The target, a type II toxin-antitoxin system HicA family toxin from Nocardiopsis (possibly one domain of it): MAPLSHYPAVTGDRLIRALGKVGFVARPKRGKGGHVVLLHPDGRQAVVPVHGGRDLKRTTVRAIVEGLGMGPEELKKLL

The starting antibody Fv, numbered sequentially along each chain: VH: QVQLVQSGAEVKKPGSSVKVSCKASGYTLTNSVVHWVRQAPGQGLEWIGYIMIFNGFTEYNQKFKDKATITADESTNTAYMELSSLRSEDTAVYYCARLGKGIYYWGQGTLVTVSS VL: DIQMTQSPSTLSASVGDRVTITCSASSSVISVHWYQQKPGKAPKLLIYTTSRRQSGVPARFSGSGSGTEFTLTISSLQPDDFATYYCHQVTVNGSTFGQGTKVEVK

Folding the sequences together gives this model.
Amino acid sequence: MAPLSHYPAVTGDRLIRALGKVGFVARPKRGKGGHVVLLHPDGRQAVVPVHGGRDLKRTTVRAIVEGLGMGPEELKKLL
Amino acid sequence: QVQLVQSGAEVKKPGSSVKVSCKASGYTLTNSVVHWVRQAPGQGLEWIGYIMIFNGFTEYNQKFKDKATITADESTNTAYMELSSLRSEDTAVYYCARLGKGIYYWGQGTLVTVSS
Amino acid sequence: DIQMTQSPSTLSASVGDRVTITCSASSSVISVHWYQQKPGKAPKLLIYTTSRRQSGVPARFSGSGSGTEFTLTISSLQPDDFATYYCHQVTVNGSTFGQGTKVEVK
């Protein structure tokens, strides 16, 4: 894992938009859910919390991004 | 156990069509992407297209855009690929594969033979 | 479209040899996956996300690379390893396979 300090502060919506640039497609939200499911054509999947305009915890950002086989530099390029 | 079971081998005449099924067991396809790939005798793997099951979105290799139609039926946990206007060069083993976390899980393949 | 070119197309080797297969992409890709295929069988995943071994894959298989150049290495070839190997990548626009590398008995 890359150091936590290398990950930027981002909202869930911003992370979703960033991942969209590399092919992740958001599943439509249903009801008042606080999470968005993303699916990539290669079968990778992520669940991104969305808390309005509040930034995600950096541990959450790292867990999502590294779970997708990416690192902080790849994420920064997409923001 | 996660398994994809495809329909059996088919022998077809030129100009006809074929529909290959790909049924999942051990999990539900809804949040999956299913890809179709073919392999002609003695040749490499050639990607045909995919379907995102939850929304029905499809994308195709341009070569197959007018030949292949990929569909799914969530209620039966089954993906389908139909090939139209078959020619002898379409003789191949056709594989379905689902992707989970970047990994292809392959079906056993379906041999389609097109001969006059 | 991203083209994936494997080298070599065919490789003659003996048990115990170190085997290296390369995969070149026409433009930068995030990662590649490696599959092994034996006649009459579906492809089997060996390496995913460039360097991660699938469960049950022997430690003699390893992958590396980034950008446009990727490798699969078999550190000491075993009799079970004579097969055809494919590199693979997937984007929103679809999937691309290399043309394959047949590893055969010398």

The site centers on the target's L39 to Q45 strand-loop-strand segment and the neighboring stretch from G23 to P28. Heavy-chain V33, H35, Y50 and M52 surround target P41, with light-chain V90 and V92 alongside, while heavy-chain N31 and F54 meet target R27. All structures and binding effects here are computed estimates, and none has been measured. Each variant is compared with the parent, the best design so far.

## Variant 1

Q: Should I expect heavy-chain Y50A/F54I/G100K to boost binding?

A: No, expect a decline. In the parent, Y50 rests on target P41, F54 covers target R27, P28 and L39, and G100 grazes target G43. The variant cannot be placed reliably, so its contacts are unknown. Losing aromatic surface is a plausible cause.

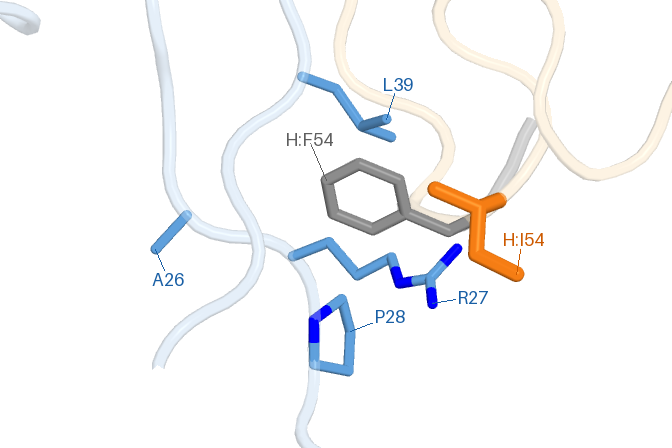
Heavy-chain F54I beside target A26, R27, P28 and L39, with the old side chain gray, the new one orange and the target blue. Each close-up shows one of several predicted models, with close polar atoms joined by dashes; the text goes by what most predictions agree on, which may be fewer bonds.

## Variant 2

Q: Before I order heavy-chain S32H/K101A/G102S, does it hurt binding?

A: No, it is predicted to be essentially neutral, and the parent stays. H32 only brushes the target, and S102 makes no lasting contact. Position 101 trades a backbone hydrogen bond with target G43 for one with D42, which suggests that its backbone matters more than the lysine.

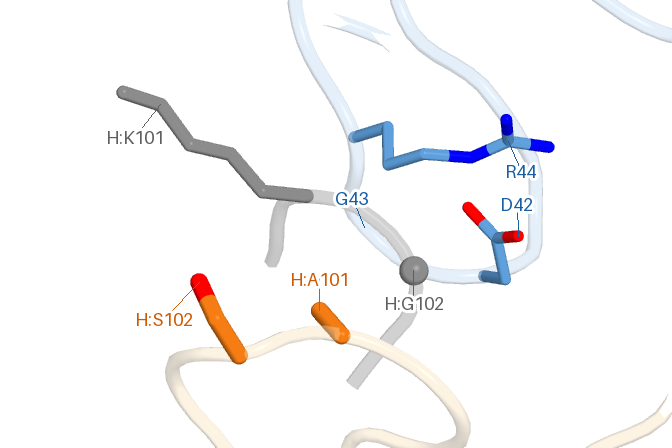
Heavy-chain K101A/G102S near target D42, G43 and R44, with the old binder overlaid on the new pose.

## Variant 3

Q: Does light-chain S31L/V92L gain or lose affinity?

A: It gains predicted affinity and becomes the parent. Where serine had no stable contact, L31 lies against target R44, whose long side chain offers nonpolar surface. L92 touches target G23 and P41 more lightly than valine did, while light-chain H33 gains a hydrogen bond to target D42. Neither mutation can be credited alone.

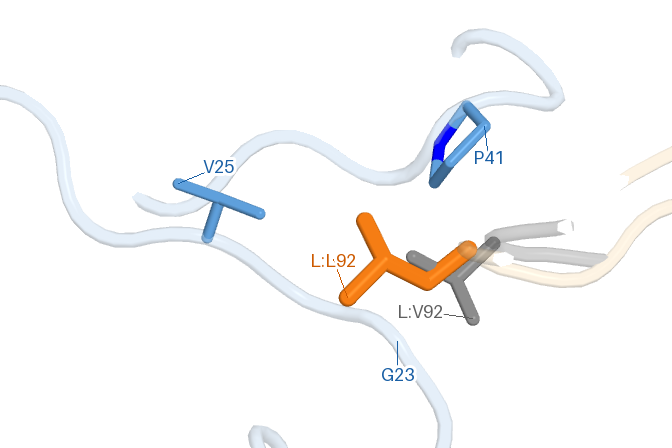
Light-chain V92L beside target G23, V25 and P41.

## Variant 4

Q: Would heavy-chain N31D with light-chain I30S make the binder better?

A: Probably, yes: predicted binding improves, and both mutations are carried forward. In CDR-H1, the hydrogen bond to target R27 becomes a salt bridge, a likely benefit of pairing opposite charges. S30 gives up isoleucine's contact with target V22. Light-chain L31 now reaches target D42, and light-chain H33 shifts its hydrogen bond to that residue's backbone.

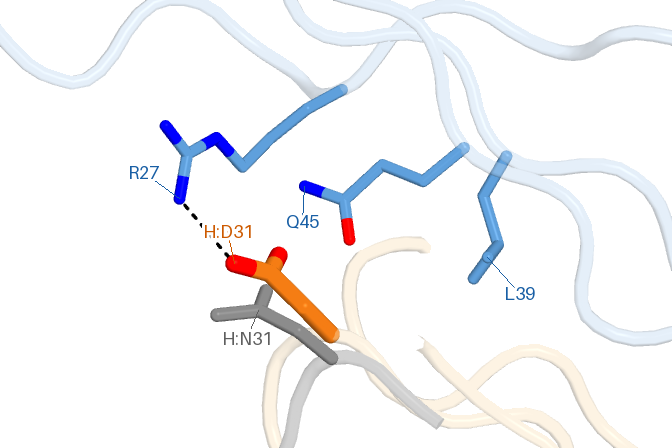
Heavy-chain N31D with target R27, L39 and Q45.

## Variant 5

Q: Assume heavy-chain G100L and light-chain L92A are introduced. Is binding predicted to drop?

A: Yes, sharply. In this parent, L92 sits against target G23 and P41, but alanine keeps only G23. L100 loses glycine's faint touch on target G43, and light-chain L31 and H33 let go of target D42. The grip on this loop seems to loosen.

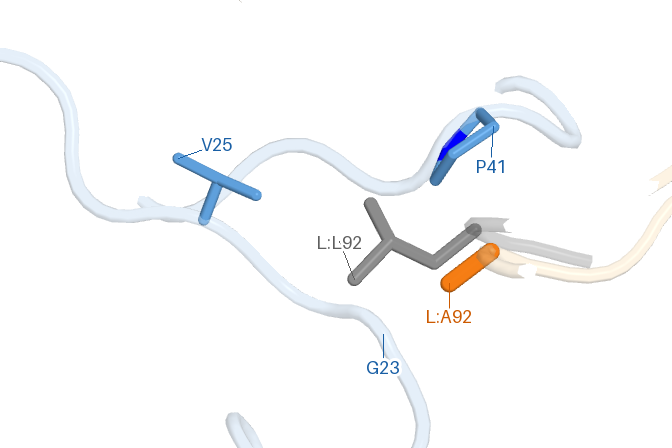
Light-chain L92A near target G23, V25 and P41.

## Variant 6

Q: Should I expect light-chain V90L/L92A to boost binding?

A: No, expect a steep decline. L90 keeps valine's contacts with target P41 and D42, but A92 again falls short of P41, and light-chain L31 and H33 again release target D42. The repetition casts suspicion on the shortened CDR-L3 side chain at 92.

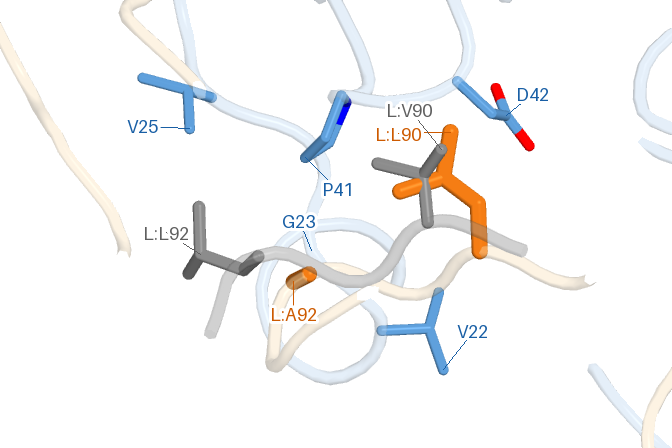
Light-chain V90L/L92A with target V22, G23, V25, P41 and D42.

## Variant 7

Q: Before I order heavy-chain F54A with light-chain L92A, does it hurt binding?

A: Yes, predicted binding suffers badly. The F54 ring in CDR-H2 spans target V25 through P28 plus L39, whereas alanine merely skims P28 and R30. A92 retains only faint contact with target G23 and P41. Both mutations strip away nonpolar surface, probably explaining the loss.

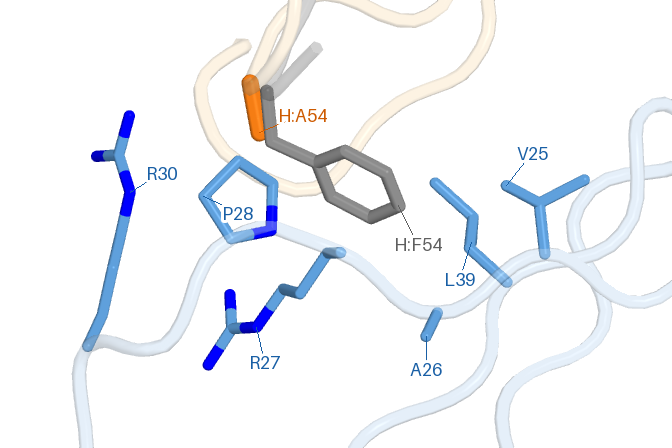
Heavy-chain F54A facing target V25 to P28, R30 and L39.

## Variant 8

Q: Does heavy-chain F54V with light-chain R52L gain or lose affinity?

A: It loses predicted affinity. Valine holds target R27, P28 and L39 but misses V25 and A26, and heavy-chain V33 slips off target L39. L52 loses arginine's slight contact with target G67. A small branched residue may cover too little of the patch under position 54.

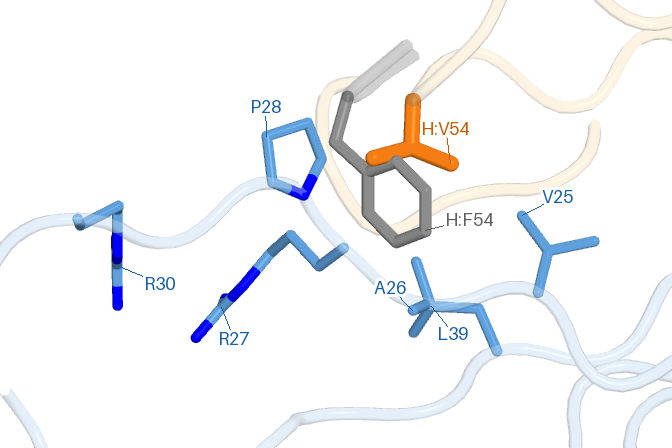
Heavy-chain F54V facing target V25 to P28, R30 and L39.

## Variant 9

Q: Would heavy-chain Y104D with light-chain L92I make the binder better?

A: Probably not; it looks far worse in the prediction. I92 touches target G23 and P41 just as leucine does, so these contacts explain little. D104 loses tyrosine's light touch on target D42 and G43, and its negative charge may be unwelcome near D42.

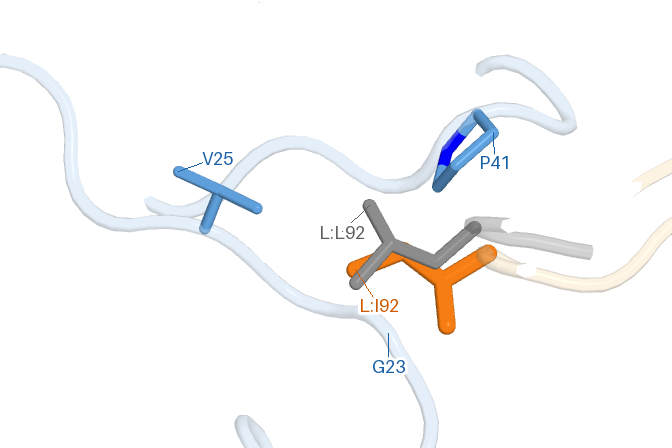
Light-chain L92I beside target G23, V25 and P41.

## Variant 10

Q: Assume heavy-chain F54W and light-chain L31H/L92I are introduced. Is binding predicted to drop?

A: Yes, by a wide margin. W54 keeps most of phenylalanine's contacts but misses target A26. H31 leaves target D42 and R44 for G69, I92 loses target P41, and light-chain H33's hydrogen bond disappears. The blame could be shared.

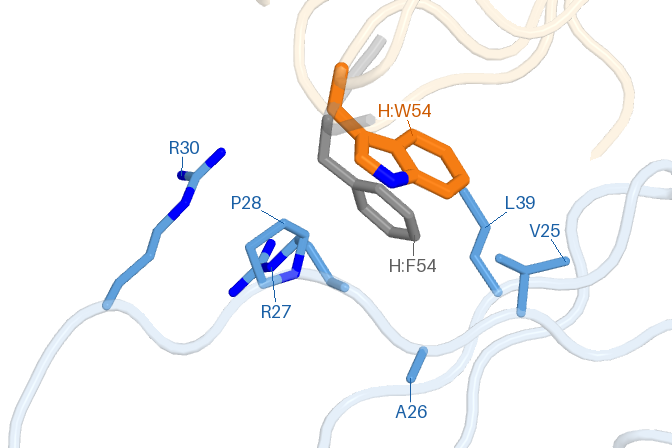
Heavy-chain F54W against target V25 to P28, R30 and L39.

## Variant 11

Q: Should I expect heavy-chain M52L/F54L to boost binding?

A: No, expect a large decline. L52 keeps target V25 and P41 but loses H40, while L54 retains only target R27 and L39. Both remain hydrophobic, so shape and reach appear to matter in CDR-H2.

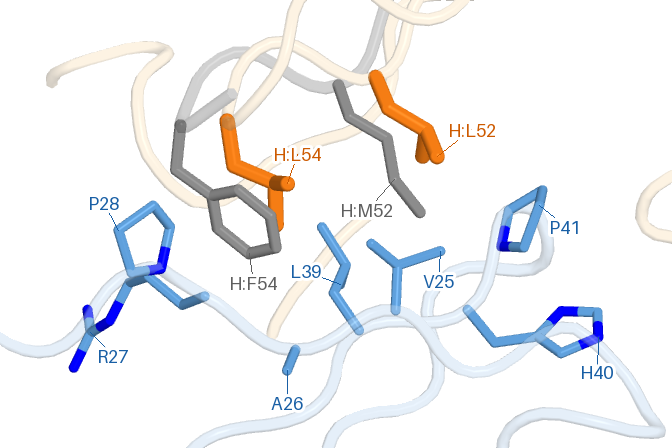
Heavy-chain M52L/F54L with target V25 to P28 and L39 to P41.

## Variant 12

Q: Before I order heavy-chain L99V with light-chain L31E, does it hurt binding?

A: No, it is predicted to be about neutral, and the parent stays. V99 keeps leucine's contact with target D42, while E31 disengages from target D42 and R44. New backbone hydrogen bonds from heavy-chain K101 and G102 to target D42 may compensate.

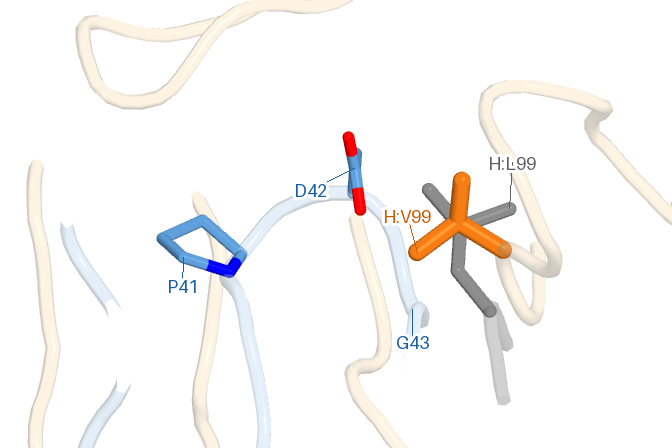
Heavy-chain L99V near target P41, D42 and G43.

## Variant 13

Q: Does heavy-chain D31L/F54W with light-chain L31Y gain or lose affinity?

A: It loses a great deal of predicted affinity. No dependable binding geometry emerges, so the new contacts cannot be read. Leucine cannot form heavy-chain D31's salt bridge with target R27, and the larger rings may fit poorly.

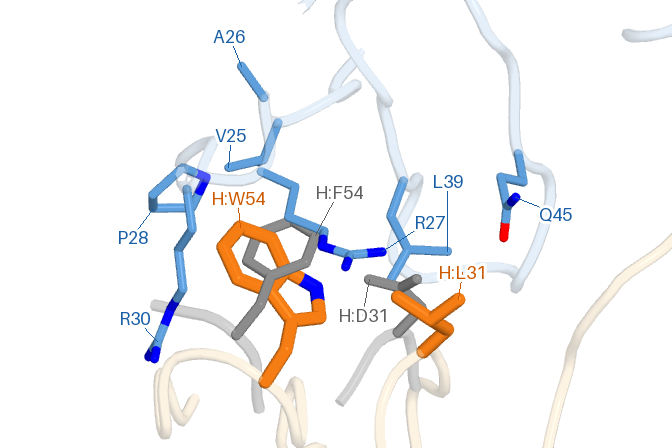
Heavy-chain D31L/F54W near target V25 to P28, R30, L39 and Q45.

## Variant 14

Q: Would heavy-chain L99F with light-chain L31S make the binder better?

A: Probably not; predicted binding looks unchanged, and the parent stays. F99 rests on target D42 as leucine did. S31 loses target R44 and only grazes D42, so light-chain L31 seems dispensable, at least alongside this change at 99.

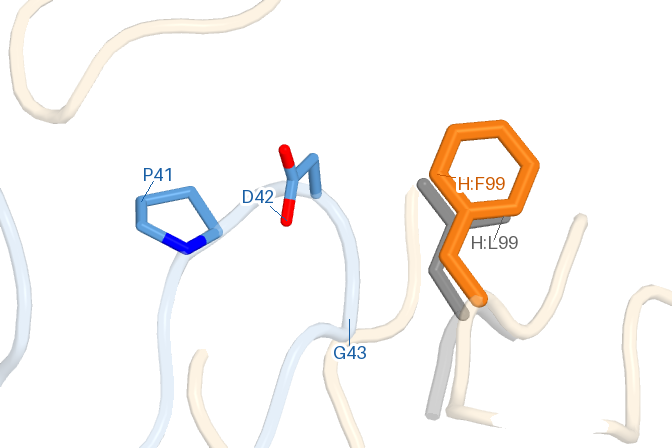
Heavy-chain L99F near target P41, D42 and G43.

## Variant 15

Q: Assume heavy-chain L99Q and light-chain L92K are introduced. Is binding predicted to drop?

A: Yes, it is predicted to drop. Q99 has only glancing contact with target P41 to G43, where leucine sat against D42. K92 hydrogen-bonds to the backbone of target K21 but abandons P41. The new bond apparently cannot repay the lost packing.

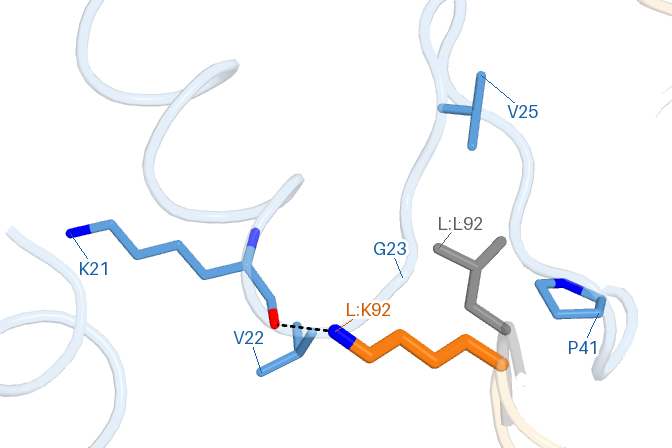
Light-chain L92K with target K21, V22, G23, V25 and P41.

## Variant 16

Q: Should I expect heavy-chain F54W/L99I to boost binding?

A: No, expect a decline. W54 covers much of the same patch and hydrogen-bonds to the backbone of target A26, but heavy-chain V33 and M52 lose target L39 and H40, respectively. I99 shifts from target D42 to G43. The bigger ring may disturb its neighbors.

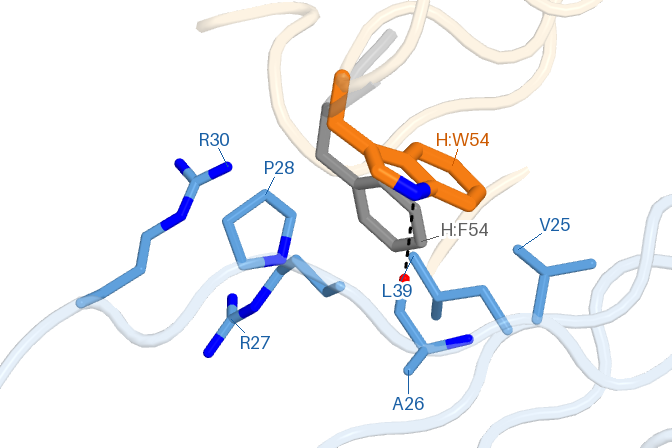
Heavy-chain F54W with target V25 to P28, R30 and L39.

## Variant 17

Q: Before I order heavy-chain F54I/L99F/K101Y, does it hurt binding?

A: Yes, predicted binding suffers. I54 loses target A26 and P28, and Y101 leans on target Q45 but drops the backbone hydrogen bond with G43. F99 keeps target D42 and seemed tolerated in variant 14, making the other mutations likelier culprits.

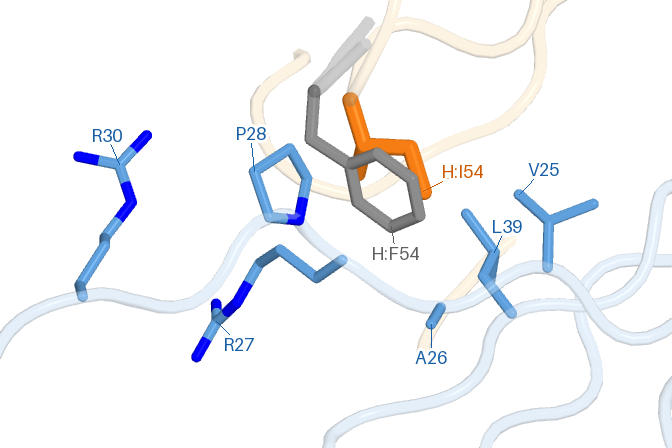
Heavy-chain F54I facing target V25 to P28, R30 and L39.

## Variant 18

Q: Does heavy-chain F57R/L99F with light-chain N93Y gain or lose affinity?

A: It gains predicted affinity and becomes the parent. F99 preserves the contact with target D42, and heavy-chain Y104 settles against target G43. Positions 57 and 93 make no persistent target contact before or after, so the contacts do not clearly explain the gain.

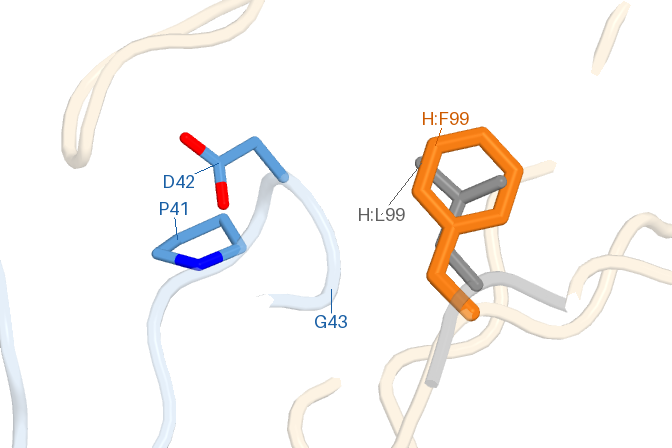
Heavy-chain L99F beside target P41, D42 and G43.

## What the target wants

Variant 18 is the best design overall, predicted to bind far better than the start, with a confidently modelled interface. It carries heavy-chain N31D/F57R/L99F and light-chain I30S/S31L/V92L/N93Y.

Its sequence: VH: QVQLVQSGAEVKKPGSSVKVSCKASGYTLTDSVVHWVRQAPGQGLEWIGYIMIFNGRTEYNQKFKDKATITADESTNTAYMELSSLRSEDTAVYYCARFGKGIYYWGQGTLVTVSS VL: DIQMTQSPSTLSASVGDRVTITCSASSSVSLVHWYQQKPGKAPKLLIYTTSRRQSGVPARFSGSGSGTEFTLTISSLQPDDFATYYCHQVTLYGSTFGQGTKVEVK

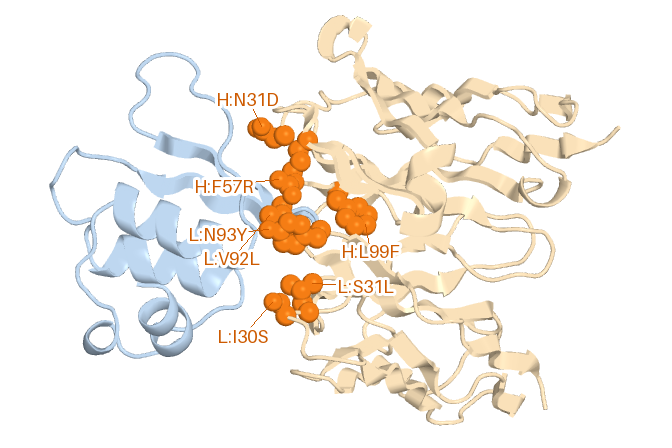
The final complex, with the target pale blue, the binder pale orange and side chains that differ from the start as orange spheres.

Because mutations always come in groups, preferences at single positions are inferences. The predictions favor enclosing target P41 with heavy-chain V33, Y50 and M52 and light-chain V90 and L92. They favor hydrogen bonds to the backbone of target P41 to G43, supplied by heavy-chain H35, K101 and Y104 and light-chain H33. On the neighboring patch, they favor phenylalanine at heavy-chain 54 and aspartate at heavy-chain 31, opposite target R27.

Heavy-chain 99 appears to accept valine, leucine or phenylalanine against target D42, and light-chain 31 has some latitude. The predictions argue against replacing heavy-chain F54 or light-chain L92, even with similar hydrophobic residues, since every variant that does so fares worse. With thinner evidence, they also discourage enlarging heavy-chain G100 or placing an acid at heavy-chain 104, near target D42.